# Nanobody swaps against a Micromonosporaceae COQ10 START domain protein

## The starting design

The starting design is a 124-residue nanobody that sits on its target mainly through CDR2, with help from CDR1 and CDR3. The target is a coenzyme Q-binding protein COQ10 START domain-containing protein from Micromonosporaceae. All structures and binding outcomes here are computer predictions, not measurements.

Target sequence: MRTIQVAARTTLSADAAFDRIKRLEDEWTLPFRGGSIHWRQRSEQAPTERRVSFTQTTGDFRSLSGAWRAMPTSEGCEVLVDLTYDVGVPIYDRILDPLIERVLARAVRTTVAGF

Starting nanobody: QVQLQESGGGLVQAGGSLRLSCAASGRTYSIYAMGWFRQAPGKEREFVAAVTRAFGITYYADSVKGRFTISRDNAKNTVFLQMNSLKPEDTAVYYCAGQVDRDDESVPENYDYWGKGTQVTVSS

Backbone model:
Amino acid sequence: MRTIQVAARTTLSADAAFDRIKRLEDEWTLPFRGGSIHWRQRSEQAPTERRVSFTQTTGDFRSLSGAWRAMPTSEGCEVLVDLTYDVGVPIYDRILDPLIERVLARAVRTTVAGF
Amino acid sequence: QVQLQESGGGLVQAGGSLRLSCAASGRTYSIYAMGWFRQAPGKEREFVAAVTRAFGITYYADSVKGRFTISRDNAKNTVFLQMNSLKPEDTAVYYCAGQVDRDDESVPENYDYWGKGTQVTVSS
């Protein structure tokens, strides 16, 4: 099981960024090693914290969960995403973890850039 | 929907080799794992091997470990089973199968899509 954090900045206000986060799709497909990683998730909102948590319901991971948060800054907002995942076969962790983390981090940053 | 088509079966002498192929078409992004199962006359369908789509993790039945190798070409949505050191006991119809929702890869009830099968016959 591996936890990563990804932060990305936007000029949107924290409320505007949270509105975008609330509307993110619950089905994800990301490029990975000539193919893709795919999952569906269930999301749950905590508006007072500007937070949306998610948990994989079906997909390529044994487990995947995390949370998006929008935090105000002097220049707009910082979006923080915590992700915890488990491929479910520990002997592959050394090889797979660097690749998976890169793909997930890129997906988060690309998403925030399109706000 | 996903369609699976096996090829590569045939007649081979004991000790020989065959390579089975399974081509998948349709909504293949929804497939967590592809597997091979086999069924001899009068016997129950048994697990042979499986490979996961995203991470390429492989699983083998004990009876085939070291002799069979499963591999996947993600670009072509094709799964292969290289069968070496074949024995008469390997004679069966070999089925390709696709598992949509991740679960035990060795359990046939967990697979949603099935090919029509290809006959492998190993003569003594």

Numbering runs sequentially along each chain and follows no antibody scheme. In CDR2, Phe55 nestles among the target's Phe32, Ile37, Asp60, Phe61, Val87, Leu96 and Ile100. The binder's Ala54 rests against target Ile37 and Asp60, and its Ile57 against target Val89 and Tyr92. Binder Arg53 hydrogen-bonds to target Ser36 and forms a salt bridge with Asp60, which Tyr32 of CDR1 also touches. From CDR3, Arg102 hydrogen-bonds to the target backbone at Asp60 and Val87 and lies against Phe61 and Arg62.

Each design makes one swap in the baseline, meaning the best design so far.

## A54G

Predicted affinity for the A54G variant goes down. The methyl group of binder Ala54 rests on the target's Ile37 and Asp60. Glycine removes it and loosens the CDR2 backbone, and the model cannot place this variant reliably. The starting design remains the baseline.

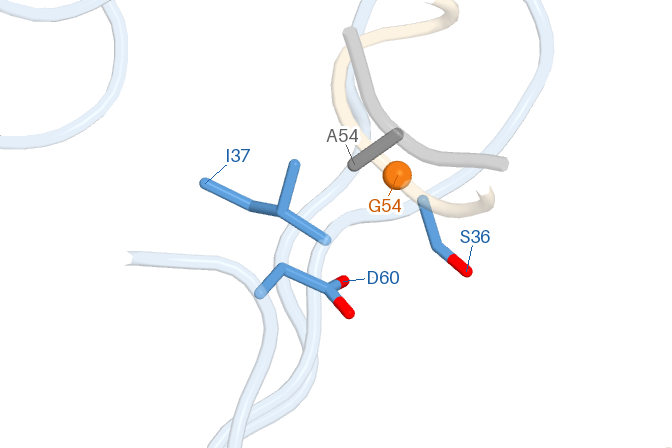
A54G near target Ser36, Ile37 and Asp60, with the old side chain in gray, the new one in orange and the target's residues in blue. Throughout, dashed lines are the polar contacts of just the one model drawn; the text goes by what most predictions agree on, which may be fewer bonds.

## Y29D

The predicted affinity conferred by Y29D exceeds that of the baseline. This CDR1 position only grazes the target's His38, whether it holds tyrosine or aspartate. A small acid replaces an aromatic ring at the edge of the interface, but the contacts do not explain the gain. Y29D joins the baseline.

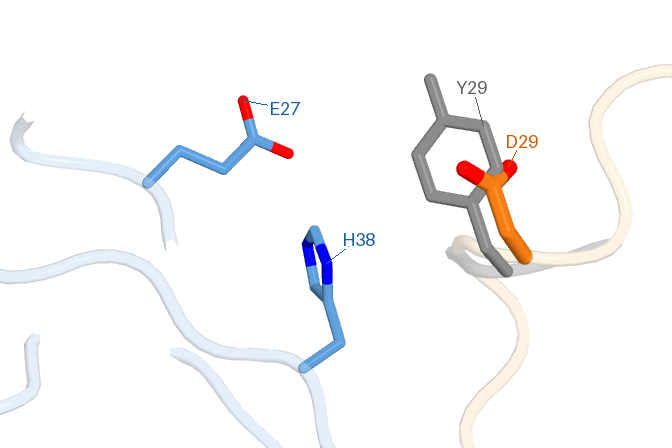
Y29D beside target Glu27 and His38.

## A54G with Asp29 in place

Carrying A54G, the binder is predicted to be severely impaired relative to the new baseline. Ala54 again gives up its contact with target Ile37 and Asp60, and no dependable binding mode emerges. In this setting the loop may need the methyl group or alanine's stiffer backbone. Alanine stays.

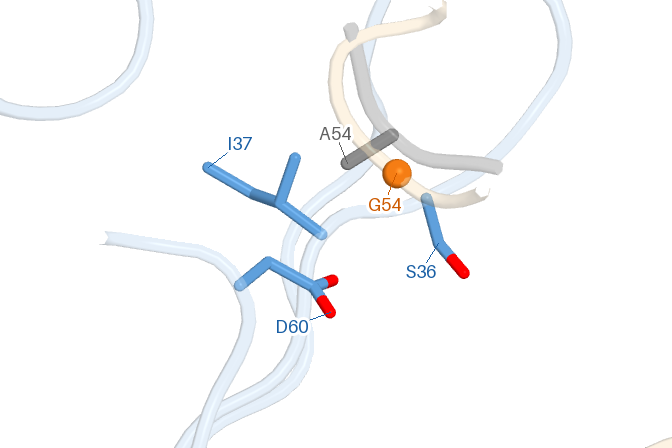
A54G with target Ser36, Ile37 and Asp60.

## D101S

The D101S variant's predicted affinity sinks far below the baseline. Asp101 in CDR3 only brushes the target's Thr58, and serine makes no lasting contact. Next door, binder Arg102 loses its packing against target Phe61, which suggests that the aspartate helps hold the loop in shape. Asp101 is kept.

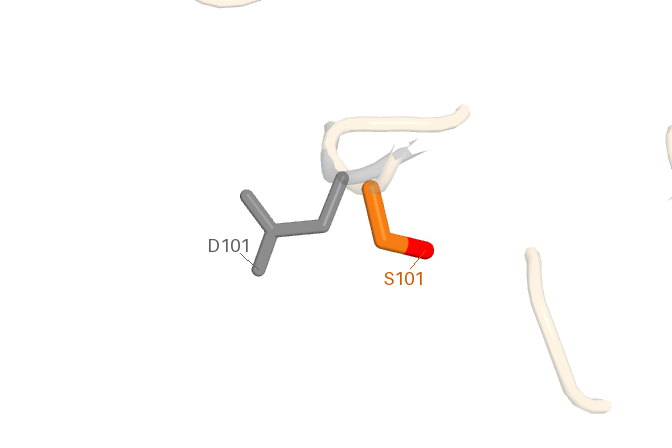
D101S, with the old binder laid onto the new pose and no target residue near enough to draw.

## Y32T

Modelled binding improves after Y32T. In the baseline, the binder's Tyr32 only skims target Asp60, whereas the shorter threonine settles against Gly59.

CDR2 contacts shift too. Binder Ile57 gains target Val87 and Leu96, and binder Tyr59 hydrogen-bonds to the backbone of target Gly88. Meanwhile Arg53 loses its hydrogen bonds to target Ser36, and Phe55 loses Leu96. Removing the ring may let the nanobody sit better against the target's Val87–Gly88 loop. The baseline becomes Y29D/Y32T.

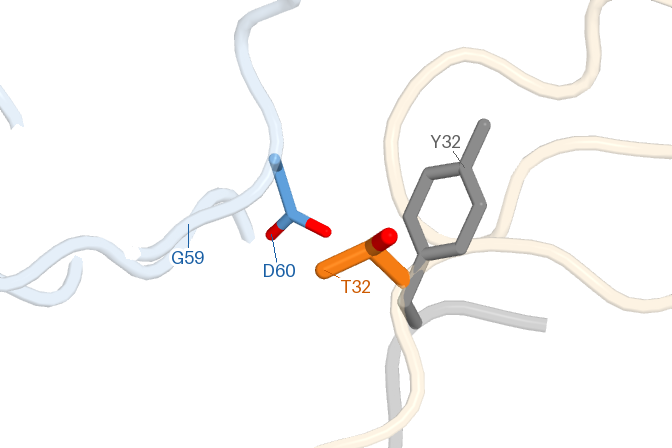
Y32T next to target Gly59 and Asp60.

## F55Y

With F55Y, the binder is expected to hold the target far less strongly. Tyrosine keeps most of Phe55's partners and adds a hydrogen bond to the backbone of target Asp60, but loses Phe61.

Elsewhere, binder Ile57 trades target Val87 for Tyr92, and binder Tyr59 lets go of Gly88. The binder's Arg102 gains a hydrogen bond to the Gly88 backbone, and its Asp103 a salt bridge to target Arg62. These polar gains apparently cannot offset the cost of fitting a hydroxyl into a largely nonpolar pocket. Phe55 stays.

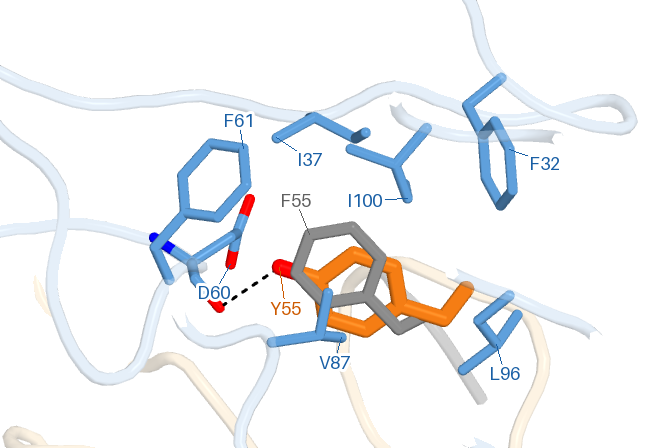
F55Y among target Phe32, Ile37, Asp60, Phe61, Val87, Leu96 and Ile100.

## F55N

Predicted affinity for the F55N variant drops sharply, and its placement on the target is uncertain. A small polar amide is probably a poor substitute for a ring that reaches the target's Phe32, Ile37, Phe61, Val87 and Ile100. The swap is dropped.

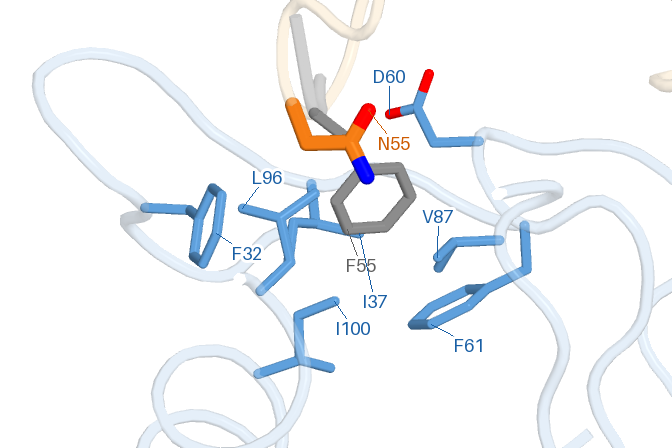
F55N laid onto the earlier design's pose, with target Phe32, Ile37, Phe61, Val87 and Ile100 among the residues drawn.

## F55G

The computed affinity conferred by F55G trails far behind the baseline. Glycine leaves no side chain for the target pocket that Phe55 fills, and the model finds no convincing complex. Burying that ring seems central to the interface, and the baseline keeps it.

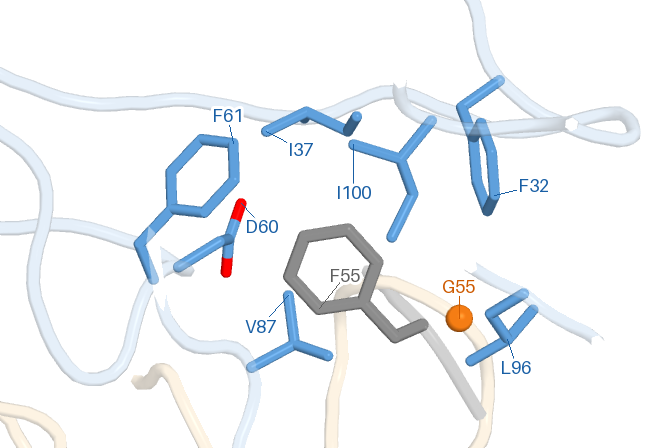
F55G laid onto the earlier design's pose, near target Phe32, Ile37, Asp60, Phe61, Val87, Leu96 and Ile100.

## R102S

Carrying R102S, the binder is greatly impaired in predicted binding. Arg102 hydrogen-bonds to the target backbone at Asp60 and Val87 and lies along Asp60, Phe61 and Arg62. Serine is probably too short to span these partners, and the variant has no reliable pose. Arginine is retained, despite the like charge of target Arg62 nearby.

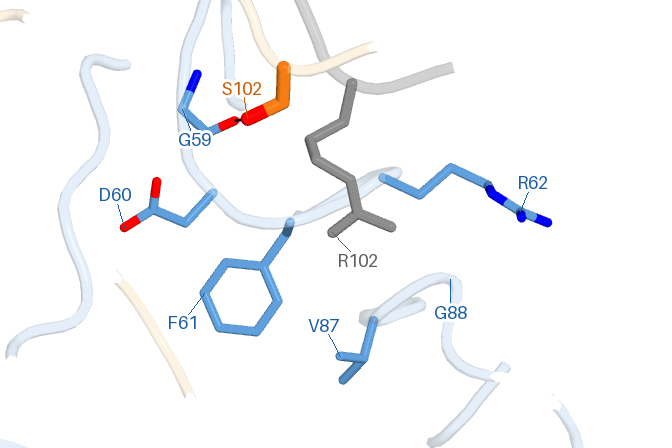
R102S with target Gly59, Asp60, Phe61, Arg62, Val87 and Gly88.

## E105L

The E105L variant's modelled affinity falls far below the baseline. Glu105 in CDR3 forms a salt bridge with the target's Arg62, while leucine touches Val89 instead. Binder Ile57 shifts from target Val87 to Tyr92, Ala54 loses target Ile37, and Tyr59 loses its hydrogen bond to target Gly88. The charge pair likely helps set the nanobody's orientation. Glu105 stays.

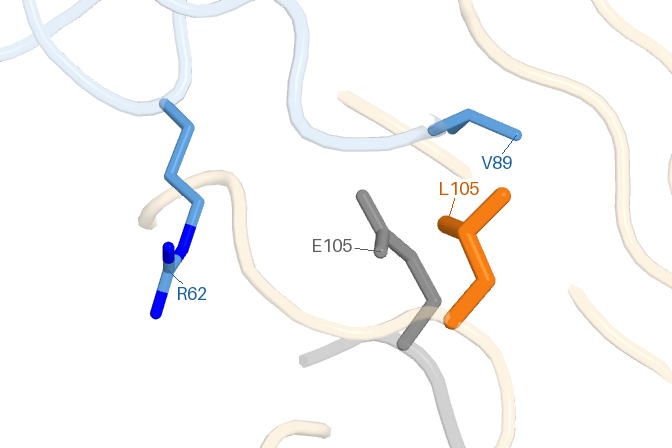
E105L with target Arg62 and Val89.

## A54G with Asp29 and Thr32 in place

Predicted binding improves greatly after A54G on this baseline. Where Ala54 presses on target Ile37 and Asp60, glycine only lightly meets those residues, Phe32 and Ser36.

The same swap lowered predicted affinity on the Y29D baseline, and the only difference now is binder Thr32. The contacts do not settle why that matters, but the seating that comes with Y32T may favor less bulk or more backbone freedom here. The baseline becomes Y29D/Y32T/A54G.

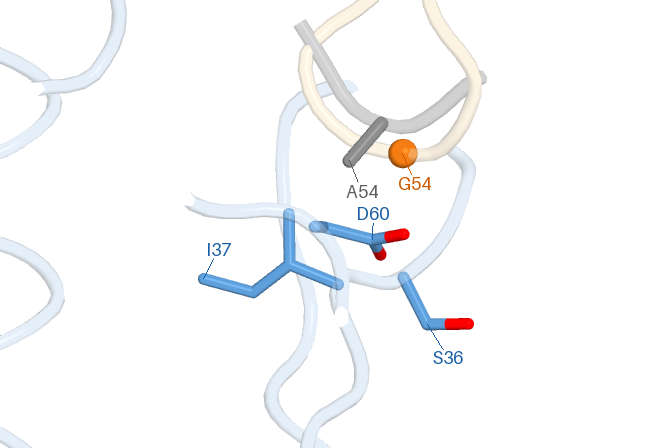
A54G alongside target Ser36, Ile37 and Asp60.

## E105W

With E105W, the binder is predicted to bind much less strongly. Tryptophan cannot replace Glu105's salt bridge to target Arg62, and the model settles on no trustworthy arrangement. As with leucine, loss of the negative charge is a likely cause, though bulk may add to it. Glutamate is kept.

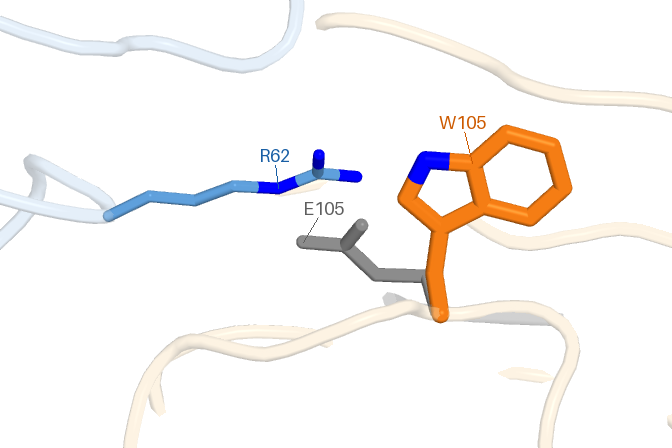
E105W laid onto the earlier design's pose, beside target Arg62.

## R53V

Predicted affinity for the R53V variant stays about the same. Binder Arg53 forms a salt bridge with target Asp60, which valine hardly reaches. This pair seems to contribute little overall, as can happen when water competes for both charges. The baseline keeps Arg53.

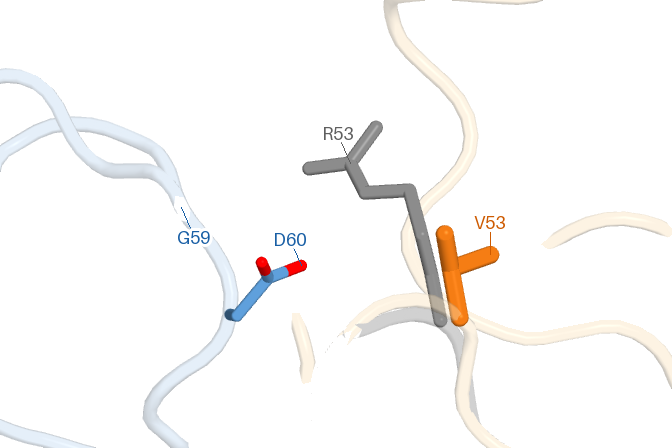
R53V near target Gly59 and Asp60.

## G54V

The modelled affinity conferred by G54V trails that of the baseline. Valine turns glycine's light touches into firm contact with target Phe32, Ile37 and Asp60, and binder Phe55 regains target Leu96. More contact need not mean a better fit: a branched side chain may crowd the site or restrict the loop. Gly54 stays.

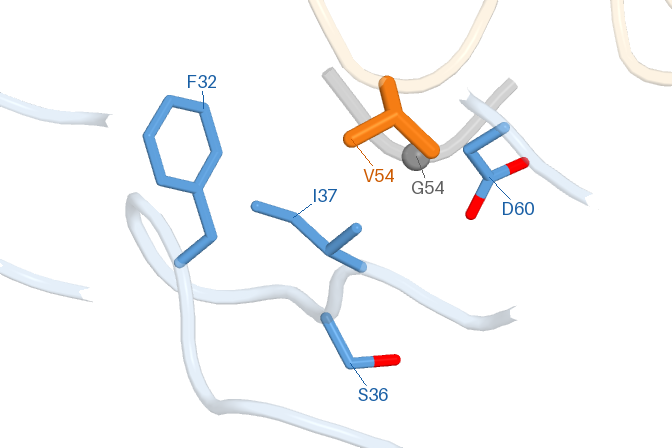
G54V among target Phe32, Ser36, Ile37 and Asp60.

## F55G with Gly54 in place

Carrying F55G, the binder is again heavily impaired in predicted binding. The ring's contacts with the target pocket around Phe32, Ile37 and Phe61 are removed, and no credible pose remains. Glycine at position 54 evidently does not make the ring dispensable, so Phe55 is kept.

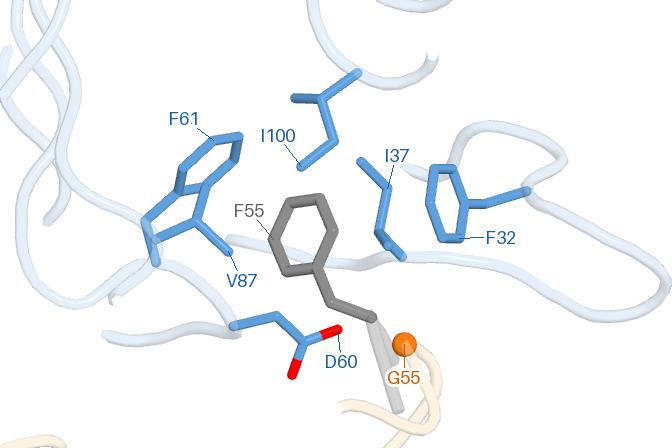
F55G laid onto the earlier design's pose, with target Phe32, Ile37, Asp60, Phe61, Val87 and Ile100.

## D104E

The D104E variant's computed affinity sinks far below the baseline. Asp104 in CDR3 only just reaches target Arg62, and the longer glutamate forms a salt bridge with it. The contacts do not account for the loss, though the shorter aspartate may suit the loop's shape. Asp104 stays.

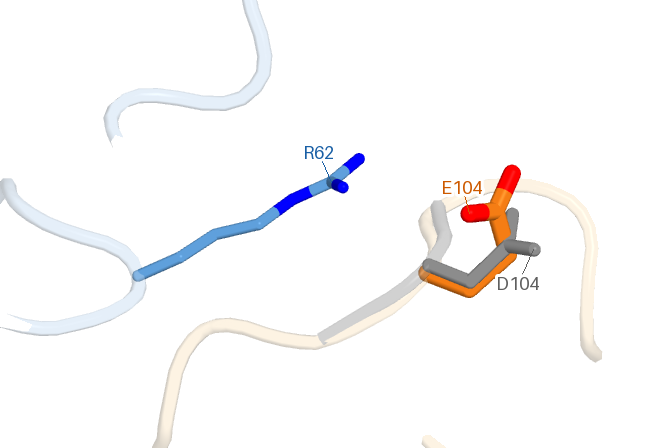
D104E beside target Arg62.

## D103N

Predicted binding remains comparable after D103N. Both aspartate and its neutral counterpart make only glancing contact with target Arg62, so this CDR3 charge appears unimportant. Binder Lys65 picks up target Tyr92 with no evident benefit. The baseline is unchanged.

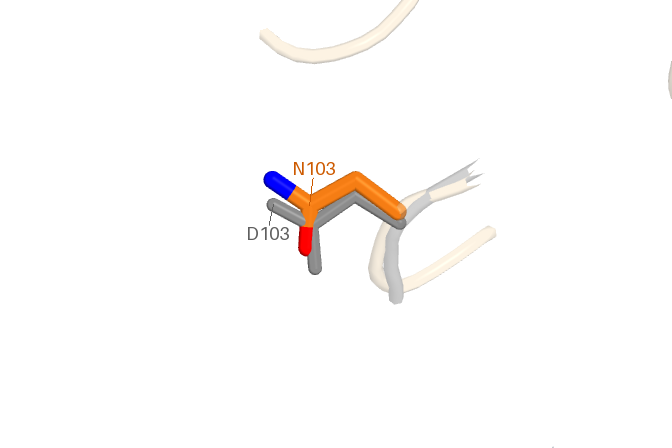
D103N, with no target residue close enough to draw.

## D103R

With D103R, the binder is expected to bind about as strongly as the baseline. Arginine, like aspartate, merely skirts target Arg62. Tolerance of a charge reversal suggests that this side chain faces mostly solvent. Asp103 remains.

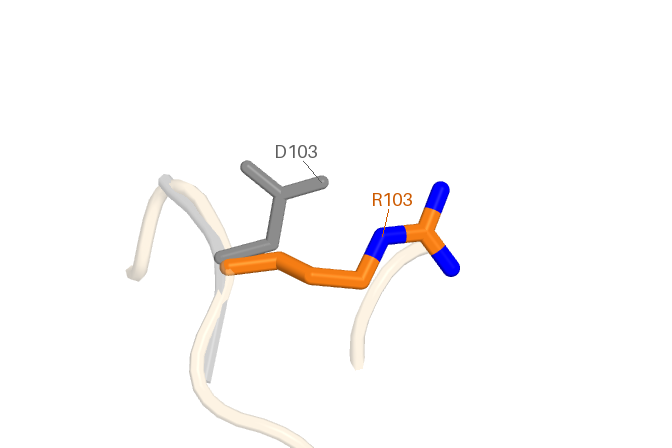
D103R, with no target residue within drawing range.

## I57A

Predicted affinity for the I57A variant goes down steeply. Ile57 in CDR2 covers the target's Val87, Val89 and Pro90, while alanine manages only a faint touch on Leu96. This nonpolar loop probably needs a larger hydrophobic partner. Ile57 stays.

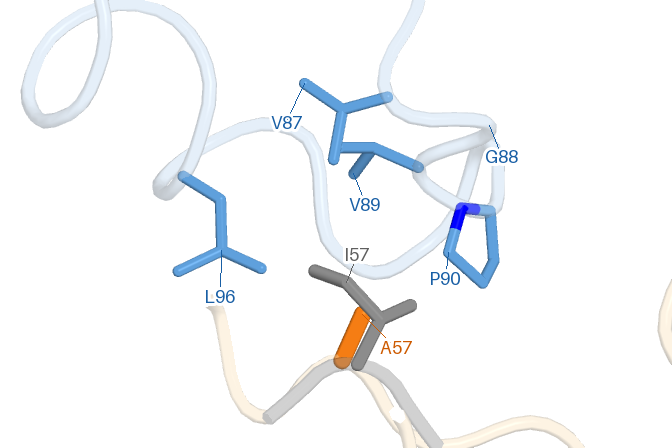
I57A with target Val87, Gly88, Val89, Pro90 and Leu96.

## The final design

The best design is Y29D/Y32T/A54G. It is predicted to bind far better than the starting nanobody, and its interface is modelled with confidence.

Final sequence: QVQLQESGGGLVQAGGSLRLSCAASGRTDSITAMGWFRQAPGKEREFVAAVTRGFGITYYADSVKGRFTISRDNAKNTVFLQMNSLKPEDTAVYYCAGQVDRDDESVPENYDYWGKGTQVTVSS

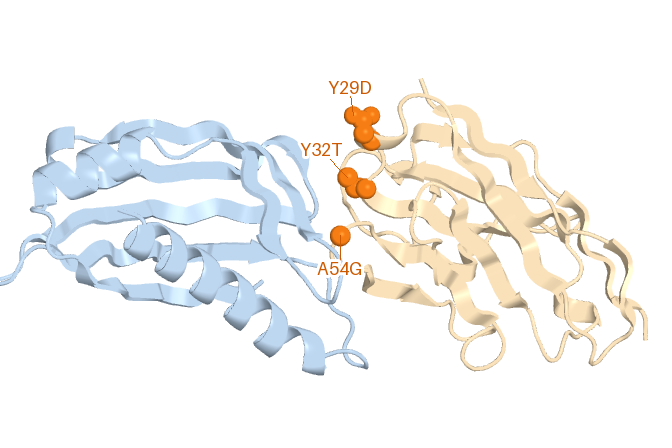
The final complex, with the target in pale blue, the binder in pale orange and the side chains that differ from the start as orange spheres.

## What this target wants

The predictions favor a hydrophobic core in CDR2. Binder position 55 needs phenylalanine in the pocket lined by target Phe32, Ile37, Phe61, Val87 and Ile100; tyrosine, asparagine and glycine all fare much worse. Position 57 needs nonpolar bulk, such as isoleucine, against target Val87, Val89 and Pro90. Beside it, the backbone of binder Thr58 hydrogen-bonds to target Tyr92, and binder Tyr59 to the backbone of Gly88, though neither position is tested.

In CDR3, the predictions favor Arg102 reaching the target backbone at Asp60 and Val87, and Glu105 pairing with target Arg62. Hydrophobic swaps at 105 are best avoided, as are serine at 101 or 102 and glutamate at 104. Asp101 and Asp104 matter despite little direct contact, whereas binder positions 53 and 103 tolerate the swaps tried.

In CDR1, the predictions prefer aspartate at 29 and threonine at 32 to the original tyrosines. Glycine is favored at binder position 54, but only once Thr32 is present, and valine there is worse than glycine. An added salt bridge, hydrogen bond or packing contact does not by itself raise predicted affinity for this target.